The target was a DUF2620 domain-containing protein: MTKILTGGVGKAEVTEAIGKLGIDSLDVVASSDMDAAMKLRAGQADYYLGTCHTGAGASLGVLVGLMGSAACHTFGRSVPTEEKITELLADGKKVFGFSMDQIDVIAPLMARAIAARG

The starting antibody Fv, numbered sequentially along each chain: VH: EVQLLESGGGLVQPGGSLRLSCAASGFTVSTYRMSWVRQAPGKGLEWVSSIGVLPGLTYYADSVKGRFTISRDNSKNTLYLQMNSLRAEDTAVYYCARVNIELPGGGNAMDVWGQGTTVTVSS VL: QAVLTQPASLSASPGASASLTCTLRSGFNVDEYDIYWYQQKPGSPPQYLLRYFSDSDKQQGSGVPSRFSGSKDASANAGILLISGLQSEDEADYYCMIRYLLRPVFGGGTKLTVL

A model of the two together, with the target as the first chain:
């Protein structure tokens, strides 16, 4: 069971979007930045999907500070290709940030790519 | 070419119901976010509802939440708005719009609009 | 209080420039939002003009002349639509839009008169 934590302003929406895919190998749970960082470091969760770059000011700053920049990637305001996501997962990235405006595109792409690894 | 055509508007009494349709051609409706936007006579644009690429991701303006339901039928390439418990203030031209998701950019413009269908709620 | 405020009307002469403002309410930072602009002529649906986030992150709508451009005034917390070389067919209503918490929000619109 691969555990995905969601964070930022759109965490409920990301959690709902992934949950509706019905992928049995995934467990998706909303979290906070500090709680997520602690669980990732402890091996109690596998990935973090954070929504950022809205008027709410959400960021990956806590995750970068606790996990290191090598484990983190932000798509910023862009939508990645499935191939780019696969490359990032293979490079060991575990913390991903994206715009909440793109949840209904990026959340399914991330979930499918994560599920394909396991 | 890419087109949207609304239908189903009309005159209805307060408390009544109406179902609007938006037939899409030149693109696949299930691959885009879609929105309904209305415009009351002599007034500005007001967003009503949106549906994301995933069918369960629906959003509503507070003024219509609980009364209106957005949906789509991918086999007919058509977007719907079910409007229940209609009120006089729902009187407007209703537009459907396609939301284009820029790749690799971040834009979410309503880049294609239909011609609109008129809903009048009056006793 | 409205999230986006636009002046109700603006007049300008043919050949001149018009600068249409879209001011965000206190508590919103214009630098964090895409500002979308739409044109609506009488009896017609709106048409997408352009999006502006920054000089390196913007989009012109299909077929929209380059005399339409976007910018931001951070000190006024406003998005700006600039129309240069005004033509009589530019007489229309202009709406700005942002997305806030996954929801489109429109300004009240500006009626541009070209005289």
């Amino acid at each position: 069971m691969t555990k995905i934590l969601t964070g930022g302003v759109g965490k409920a929406e990301v959690t709902e979007a992934i949950g509706k895919l019905g992928i049995d190998s995934l467990d998706v749970v909303a979290s906070s930045d500090m709680d997520a960082a602690m669980k990732l470091r402890a091996g109690q969760a596998d990935y973090y999907l954070g929504t950022c770059h809205t008027g709410a000011g959400a960021s990956l700053g806590v995750l970068v500070g606790l996990m290191g920049s090598a484990a983190c990637h932000t798509f910023g305001r862009s939508v990645p290709t499935e191939e780019k996501i696969t490359e990032l997962l293979a490079d060991g990235k575990k913390v991903f940030g994206f715009s909440m405006d793109q949840i209904d595109v990026i959340a399914p792409l991330m979930a499918r790519a994560i599920a394909a690894r396991g | 070419e890419v087109q949207l055509l609304e239908s189903g508007g009309g005159l209805v009494q307060p408390g009544g119901s109406l179902r609007l349709s938006c037939a899409a051609s030149g693109f696949t409706v299930s691959t885009y976010r879609m929105s309904w936007v209305r415009q009351a006579p002599g007034k500005g644009l007001e967003w009503v509802s949106s549906i994301g690429v995933l069918p369960g991701l629906t959003y509503y303006a507070d003024s219509v939440k609980g009364r209106f339901t957005i949906s789509r039928d991918n086999s007919k390439n058509t977007l719907y708005l079910q409007m229940n418990s209609l009120r006089a203030e729902d009187t407007a031209v209703y537009y459907c719009a396609r939301v284009n998701i820029e790749l690799p950019g971040g834009g979410n413009a309503m880049d294609v609009w239909g011609q609109g269908t008129t809903v009048t709620v009056s006793s | 209080q409205a999230v986006l405020t636009q002046p109700a009307s603006l007049s300008a002469s043919p050949g001149a420039s018009a600068s249409l403002t879209c001011t965000l309410r206190s508590g919103f930072n214009v630098d964090e939002y895409d500002i979308y602009w739409y044109q609506q002529k009488p009896g017609s649906p709106p048409q997408y003009l352009l999006r502006y986030f920054s000089d390196s992150d913007k989009q012109q709508g299909s077929g929209v002349p380059s005399r339409f451009s976007g910018s931001k005034d951070a000190s006024a917390n406003a998005g700006i639509l600039l129309i240069s070389g005004l033509q009589s067919e530019d007489e229309a209503d202009y709406y700005c839009m942002i997305r806030y918490l996954l929801r489109p929000v429109f300004g009240g619109g500006t009626k541009l008169t070209v005289l």

All structures and effects on binding described here were computed, not measured.

Round 1 tried VL F53N/R99Y/L102F, which the model judged less likely to bind than the start. VL F53 had rested against target R77, VL R99 had grazed target D101, and VL L102 had lain against target E13 and I103. The variant could not be placed reliably, and no single substitution could be blamed.

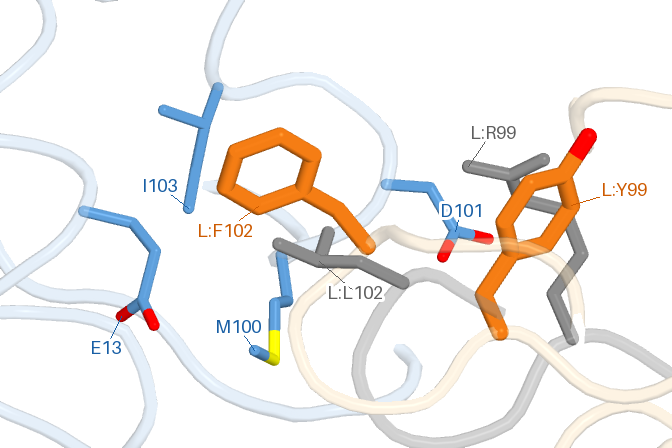
VL L102F and R99Y near target E13, M100, D101 and I103, with old side chains gray, new ones orange and target residues blue. Throughout, dashed lines are the polar contacts of just the one model drawn; only those that persist from model to model count as bonds in the text.

In round 2, VL D34W lowered the predicted likelihood of binding. The aspartate had formed a salt bridge with target R77, though it also sat near the like charge of target D101. No dependable pose emerged, perhaps because tryptophan added bulk while removing a counter-charge for the arginine.

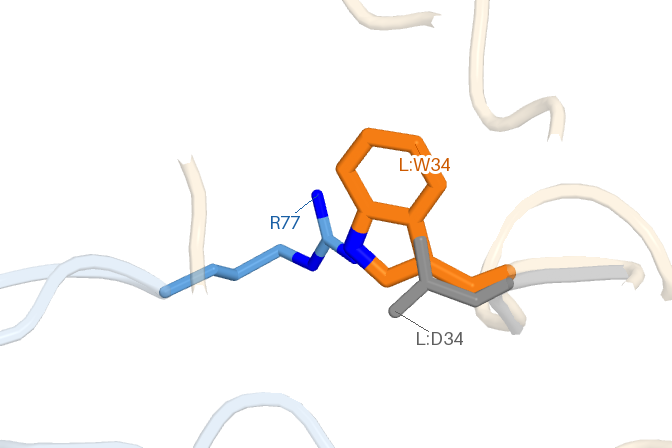
VL D34W, laid onto the earlier design's pose, beside target R77.

Round 3 made VL L102H, and the model found binding less likely. The histidine's contacts were uncertain, but a polar ring was probably a poor replacement for leucine against target I103 and E13.

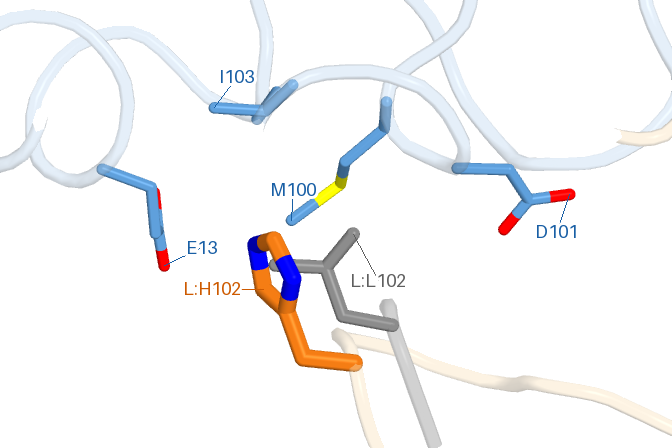
VL L102H with target E13, M100, D101 and I103.

Round 4 combined VH Y59H with VL L101H/L102K and was also less likely to bind, by the model. VH Y59 had made no consistent contact, whereas VL L101 had leaned on target M100 and VL L102 on target E13 and I103. Making both leucines polar plausibly cost hydrophobic packing, though the pose was unresolved and the substitutions were not separated.

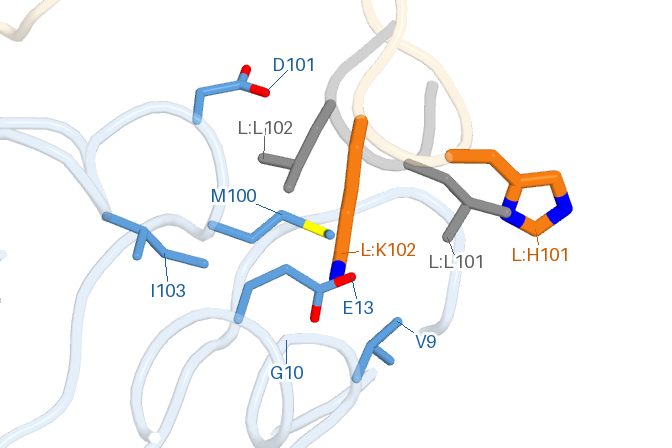
VL L101H/L102K, laid onto the earlier design's pose, near target E13, M100 and I103.

With VH L54V in round 5, binding became more likely in the model, and this variant became the best design so far. Valine touched target L21 and P108 from CDR-H2 just as leucine had, so the contacts did not explain the gain.

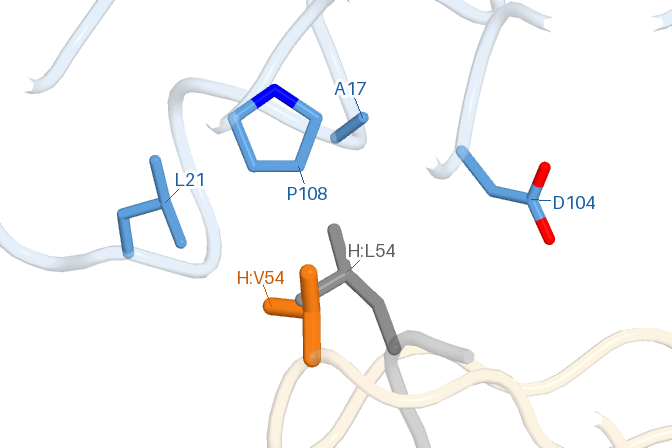
VH L54V among target A17, L21, D104 and P108.

Round 6 repeated VL D34W on this new background, where it was predicted to be far less likely to bind. The salt bridge to target R77 was again given up, and again the Fv found no trustworthy placement.

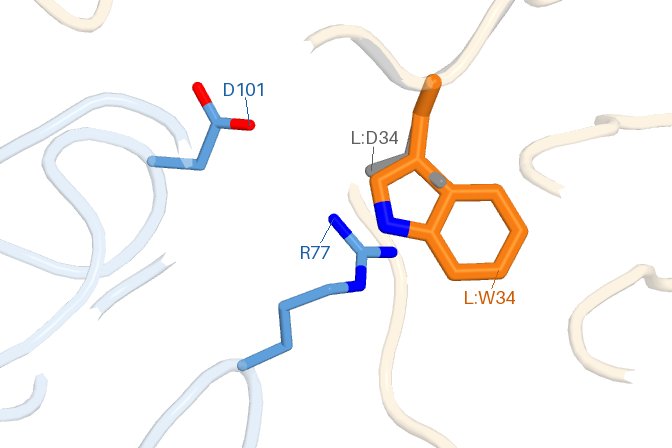
VL D34W, laid onto the earlier design's pose, with target R77 and D101.

VH V54K, in round 7, sharply reduced the modelled chance of binding. Valine had sat against target L21 and P108, and the lysine variant had no clear pose. A long, charged side chain probably suited that nonpolar patch much less than either valine or leucine.

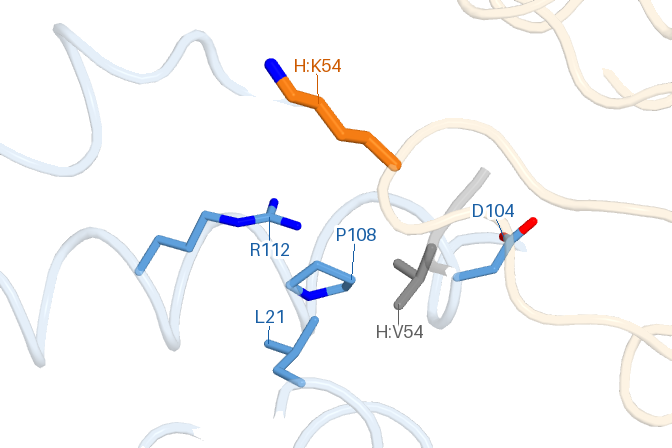
VH V54K near target L21, D104, P108 and R112.

Round 8 introduced VH P104D, which the model rated more likely to bind, and it was carried forward. The CDR-H3 proline had had no regular partner, while the aspartate made a backbone hydrogen bond with target S78. VH L103 also gained a main-chain hydrogen bond with target V79, VH R33 bonded to the backbone of target D101, and VL L102 came against that same residue. Removing the proline ring may have let the loop settle along the target.

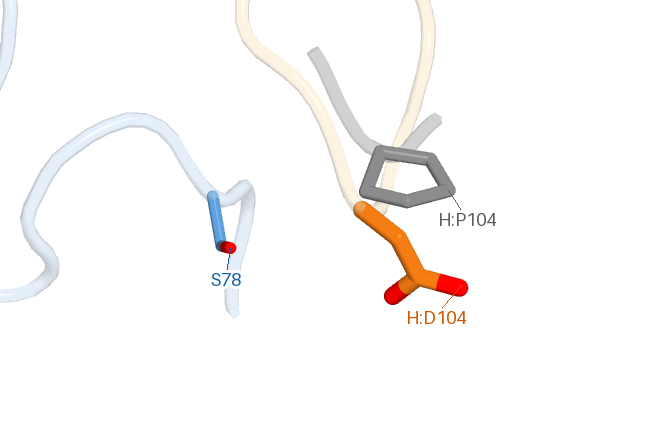
VH P104D beside target S78.

In round 9, VL D57S/Y100H/P104A raised the predicted likelihood of binding and became the best design so far. VL S57 replaced a salt bridge to target R77 with a hydrogen bond. VL H100 kept the tyrosine's contact with target M100 but not H53, and VL position 104 had no stable contact either way.

The other chain adjusted too: VH L57 exchanged target E16 for K20, VH Y59 met target D104, and VH G105 gained a backbone hydrogen bond to target R77. Meanwhile VH V54 left target L21, and VH G56 lost its bond to target K20. The gain could not be assigned to any one substitution.

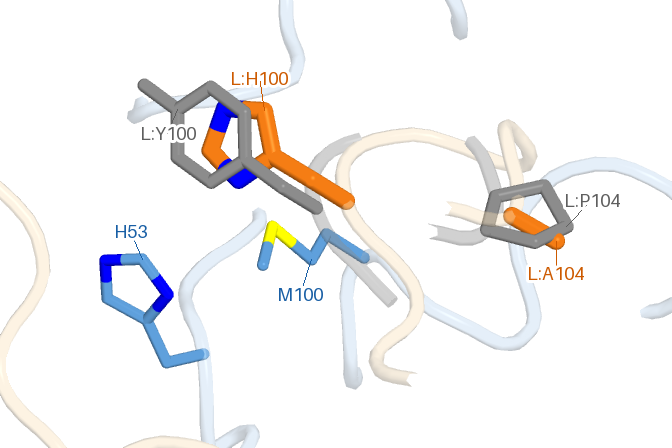
VL Y100H and P104A with target H53 and M100.

Round 10 paired VH G105Q/G106R with VL D34Y, leaving the design far less likely to bind in the model. VH G105 had bonded to target R77 and VH G106 had brushed target R77 and Q102, but neither replacement held a contact. VL Y34 only skimmed target R77 and D101, without the salt bridge. VH G56 regained its bond to target K20, while VH L103 lost its bond to target V79. The result echoed VL D34W, although the glycine substitutions may have contributed.

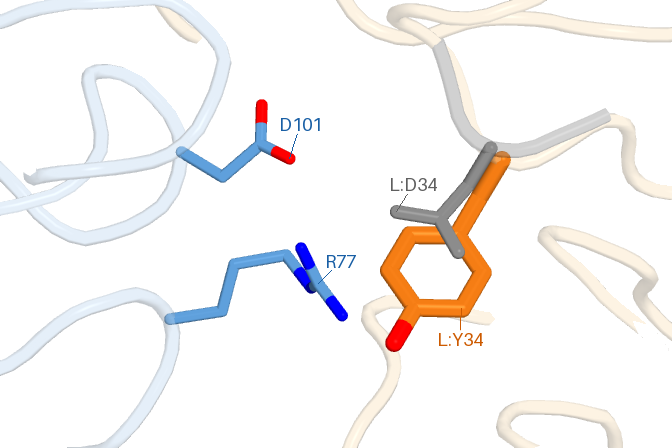
VL D34Y next to target R77 and D101.

In round 11, the model put VH G107D far below the best design so far in its chance of binding. The glycine's light touch on target R77 disappeared, as did the packing of VH Y59 against target D104 and VL H100 against target M100. New contacts from VH R33 and G106 evidently did not compensate. The loop may have needed glycine's flexibility here, since the contacts alone hardly explained so large a drop.

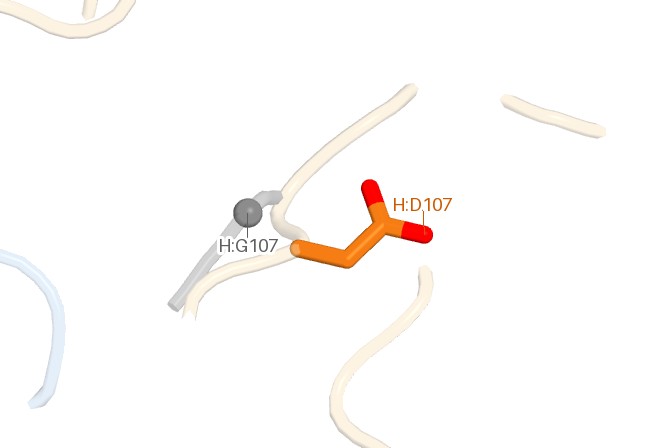
VH G107D, with no target residue close enough to be drawn.

Round 12 tested VL L101Y, and binding was computed to be less likely. Tyrosine retained leucine's contacts with target E13 and M100, reached target I103 and D104, and added a backbone hydrogen bond with target D101. VH V54 also recovered target L21. However, VL E32 lost its hydrogen bond to target H53, VL Y33 left target M100, and VL L102 left target D104. The larger ring seemed to have gained its contacts at its neighbours' expense.

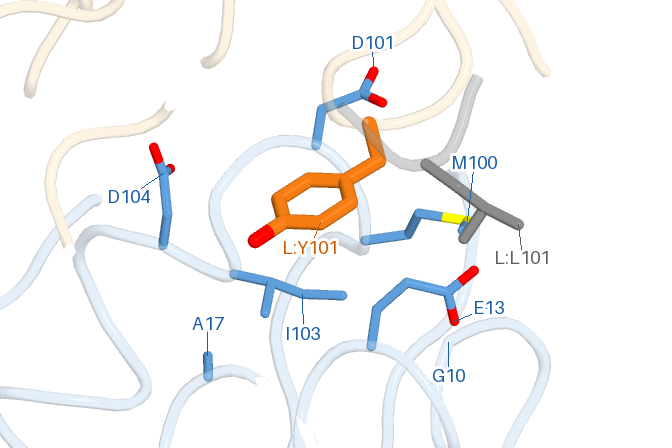
VL L101Y among target E13, M100, D101, I103 and D104.

After VH G105R in round 13, the design was about as likely to bind as before, by the model, and glycine was retained. Arginine made the same backbone hydrogen bond to target R77, suggesting that the main chain mattered more here than the side chain.

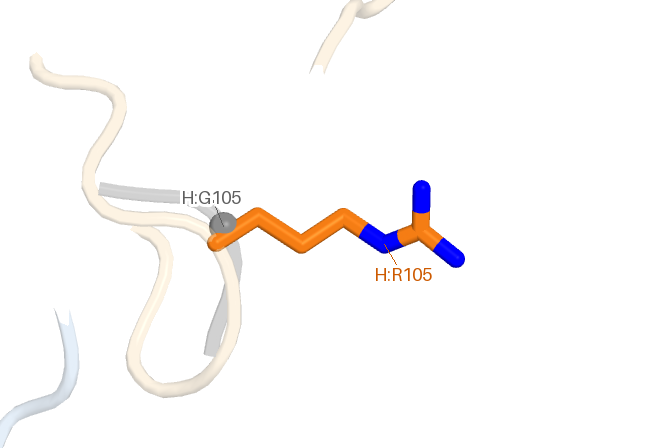
VH G105R, with no target residue near enough to be shown.

Round 14 brought VH G106P and a lower modelled likelihood of binding. Where glycine had made only glancing contacts, proline pressed against target R77 and formed a backbone hydrogen bond with target Q102, and VH R33 gained contacts too. But VH L103 lost both its packing and its bond with target V79, and VH G105 lost its bond to target R77. Proline's rigidity may have pulled the rest of the loop out of position.

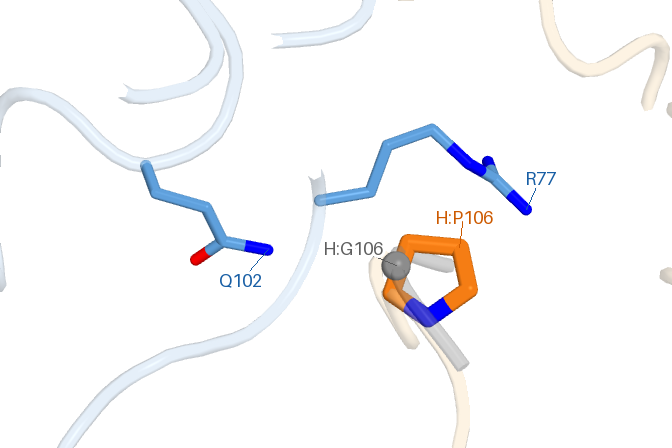
VH G106P beside target R77 and Q102.

In round 15, VH L57D made binding far less likely according to the model. Leucine had nestled against target A17, K20 and D104, and the variant could not be positioned with confidence. Aspartate probably sacrificed that packing while bringing a negative charge close to target D104.

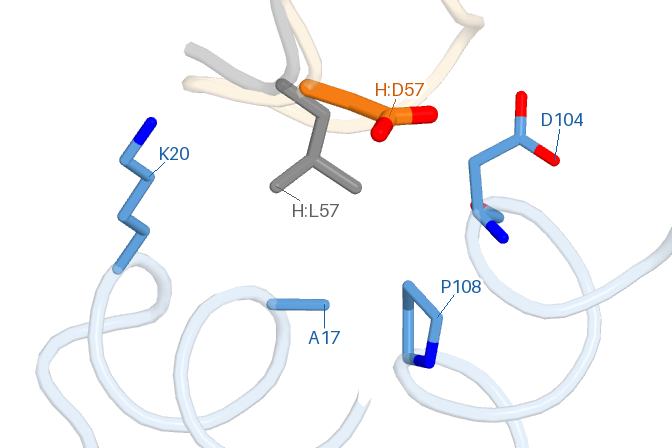
VH L57D, laid onto the earlier design's pose, near target A17, K20, D104 and P108.

The best design overall came from round 9 and carried VH L54V/P104D with VL D57S/Y100H/P104A. The model placed its interface confidently and rated it far more likely to bind than the start.

Its sequence was: VH: EVQLLESGGGLVQPGGSLRLSCAASGFTVSTYRMSWVRQAPGKGLEWVSSIGVVPGLTYYADSVKGRFTISRDNSKNTLYLQMNSLRAEDTAVYYCARVNIELDGGGNAMDVWGQGTTVTVSS VL: QAVLTQPASLSASPGASASLTCTLRSGFNVDEYDIYWYQQKPGSPPQYLLRYFSDSSKQQGSGVPSRFSGSKDASANAGILLISGLQSEDEADYYCMIRHLLRAVFGGGTKLTVL

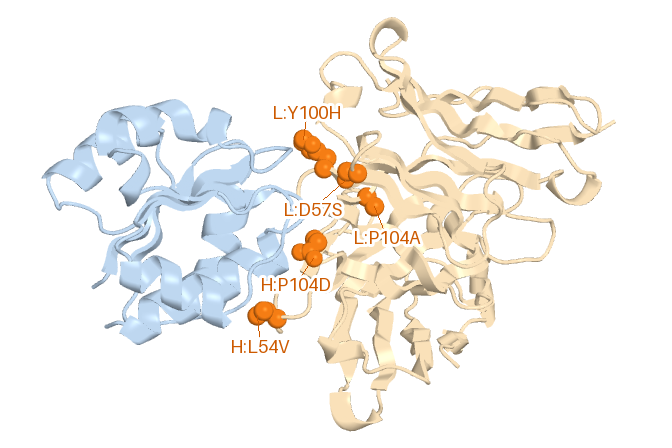
The whole final complex, with the target pale blue, the binder pale orange and side chains that differ from the start as orange spheres.

Taken together, the predictions favored aliphatic side chains at the main packing sites: valine at VH 54 against target P108, leucine at VH 57 against target A17, K20 and D104, and leucines at VL 101 and 102 around target M100 and I103. They also favored aspartate at VL 34 opposite target R77, which VL F53 and S57 helped surround. A further salt bridge joined VH R33 to target D104, and VL E32 and Y33 met target H53, though these binder positions were never varied.

In CDR-H3, the preferred loop made backbone hydrogen bonds along target R77 to V79, with aspartate rather than proline at VH 104 and glycines at VH 106 and 107, while VH 105 tolerated arginine. The changes to avoid, by the model, were lysine or aspartate at the CDR-H2 packing sites, rings in place of the CDR-L3 leucines, aromatic residues at VL 34, and substitutions that won local contacts by displacing those around them.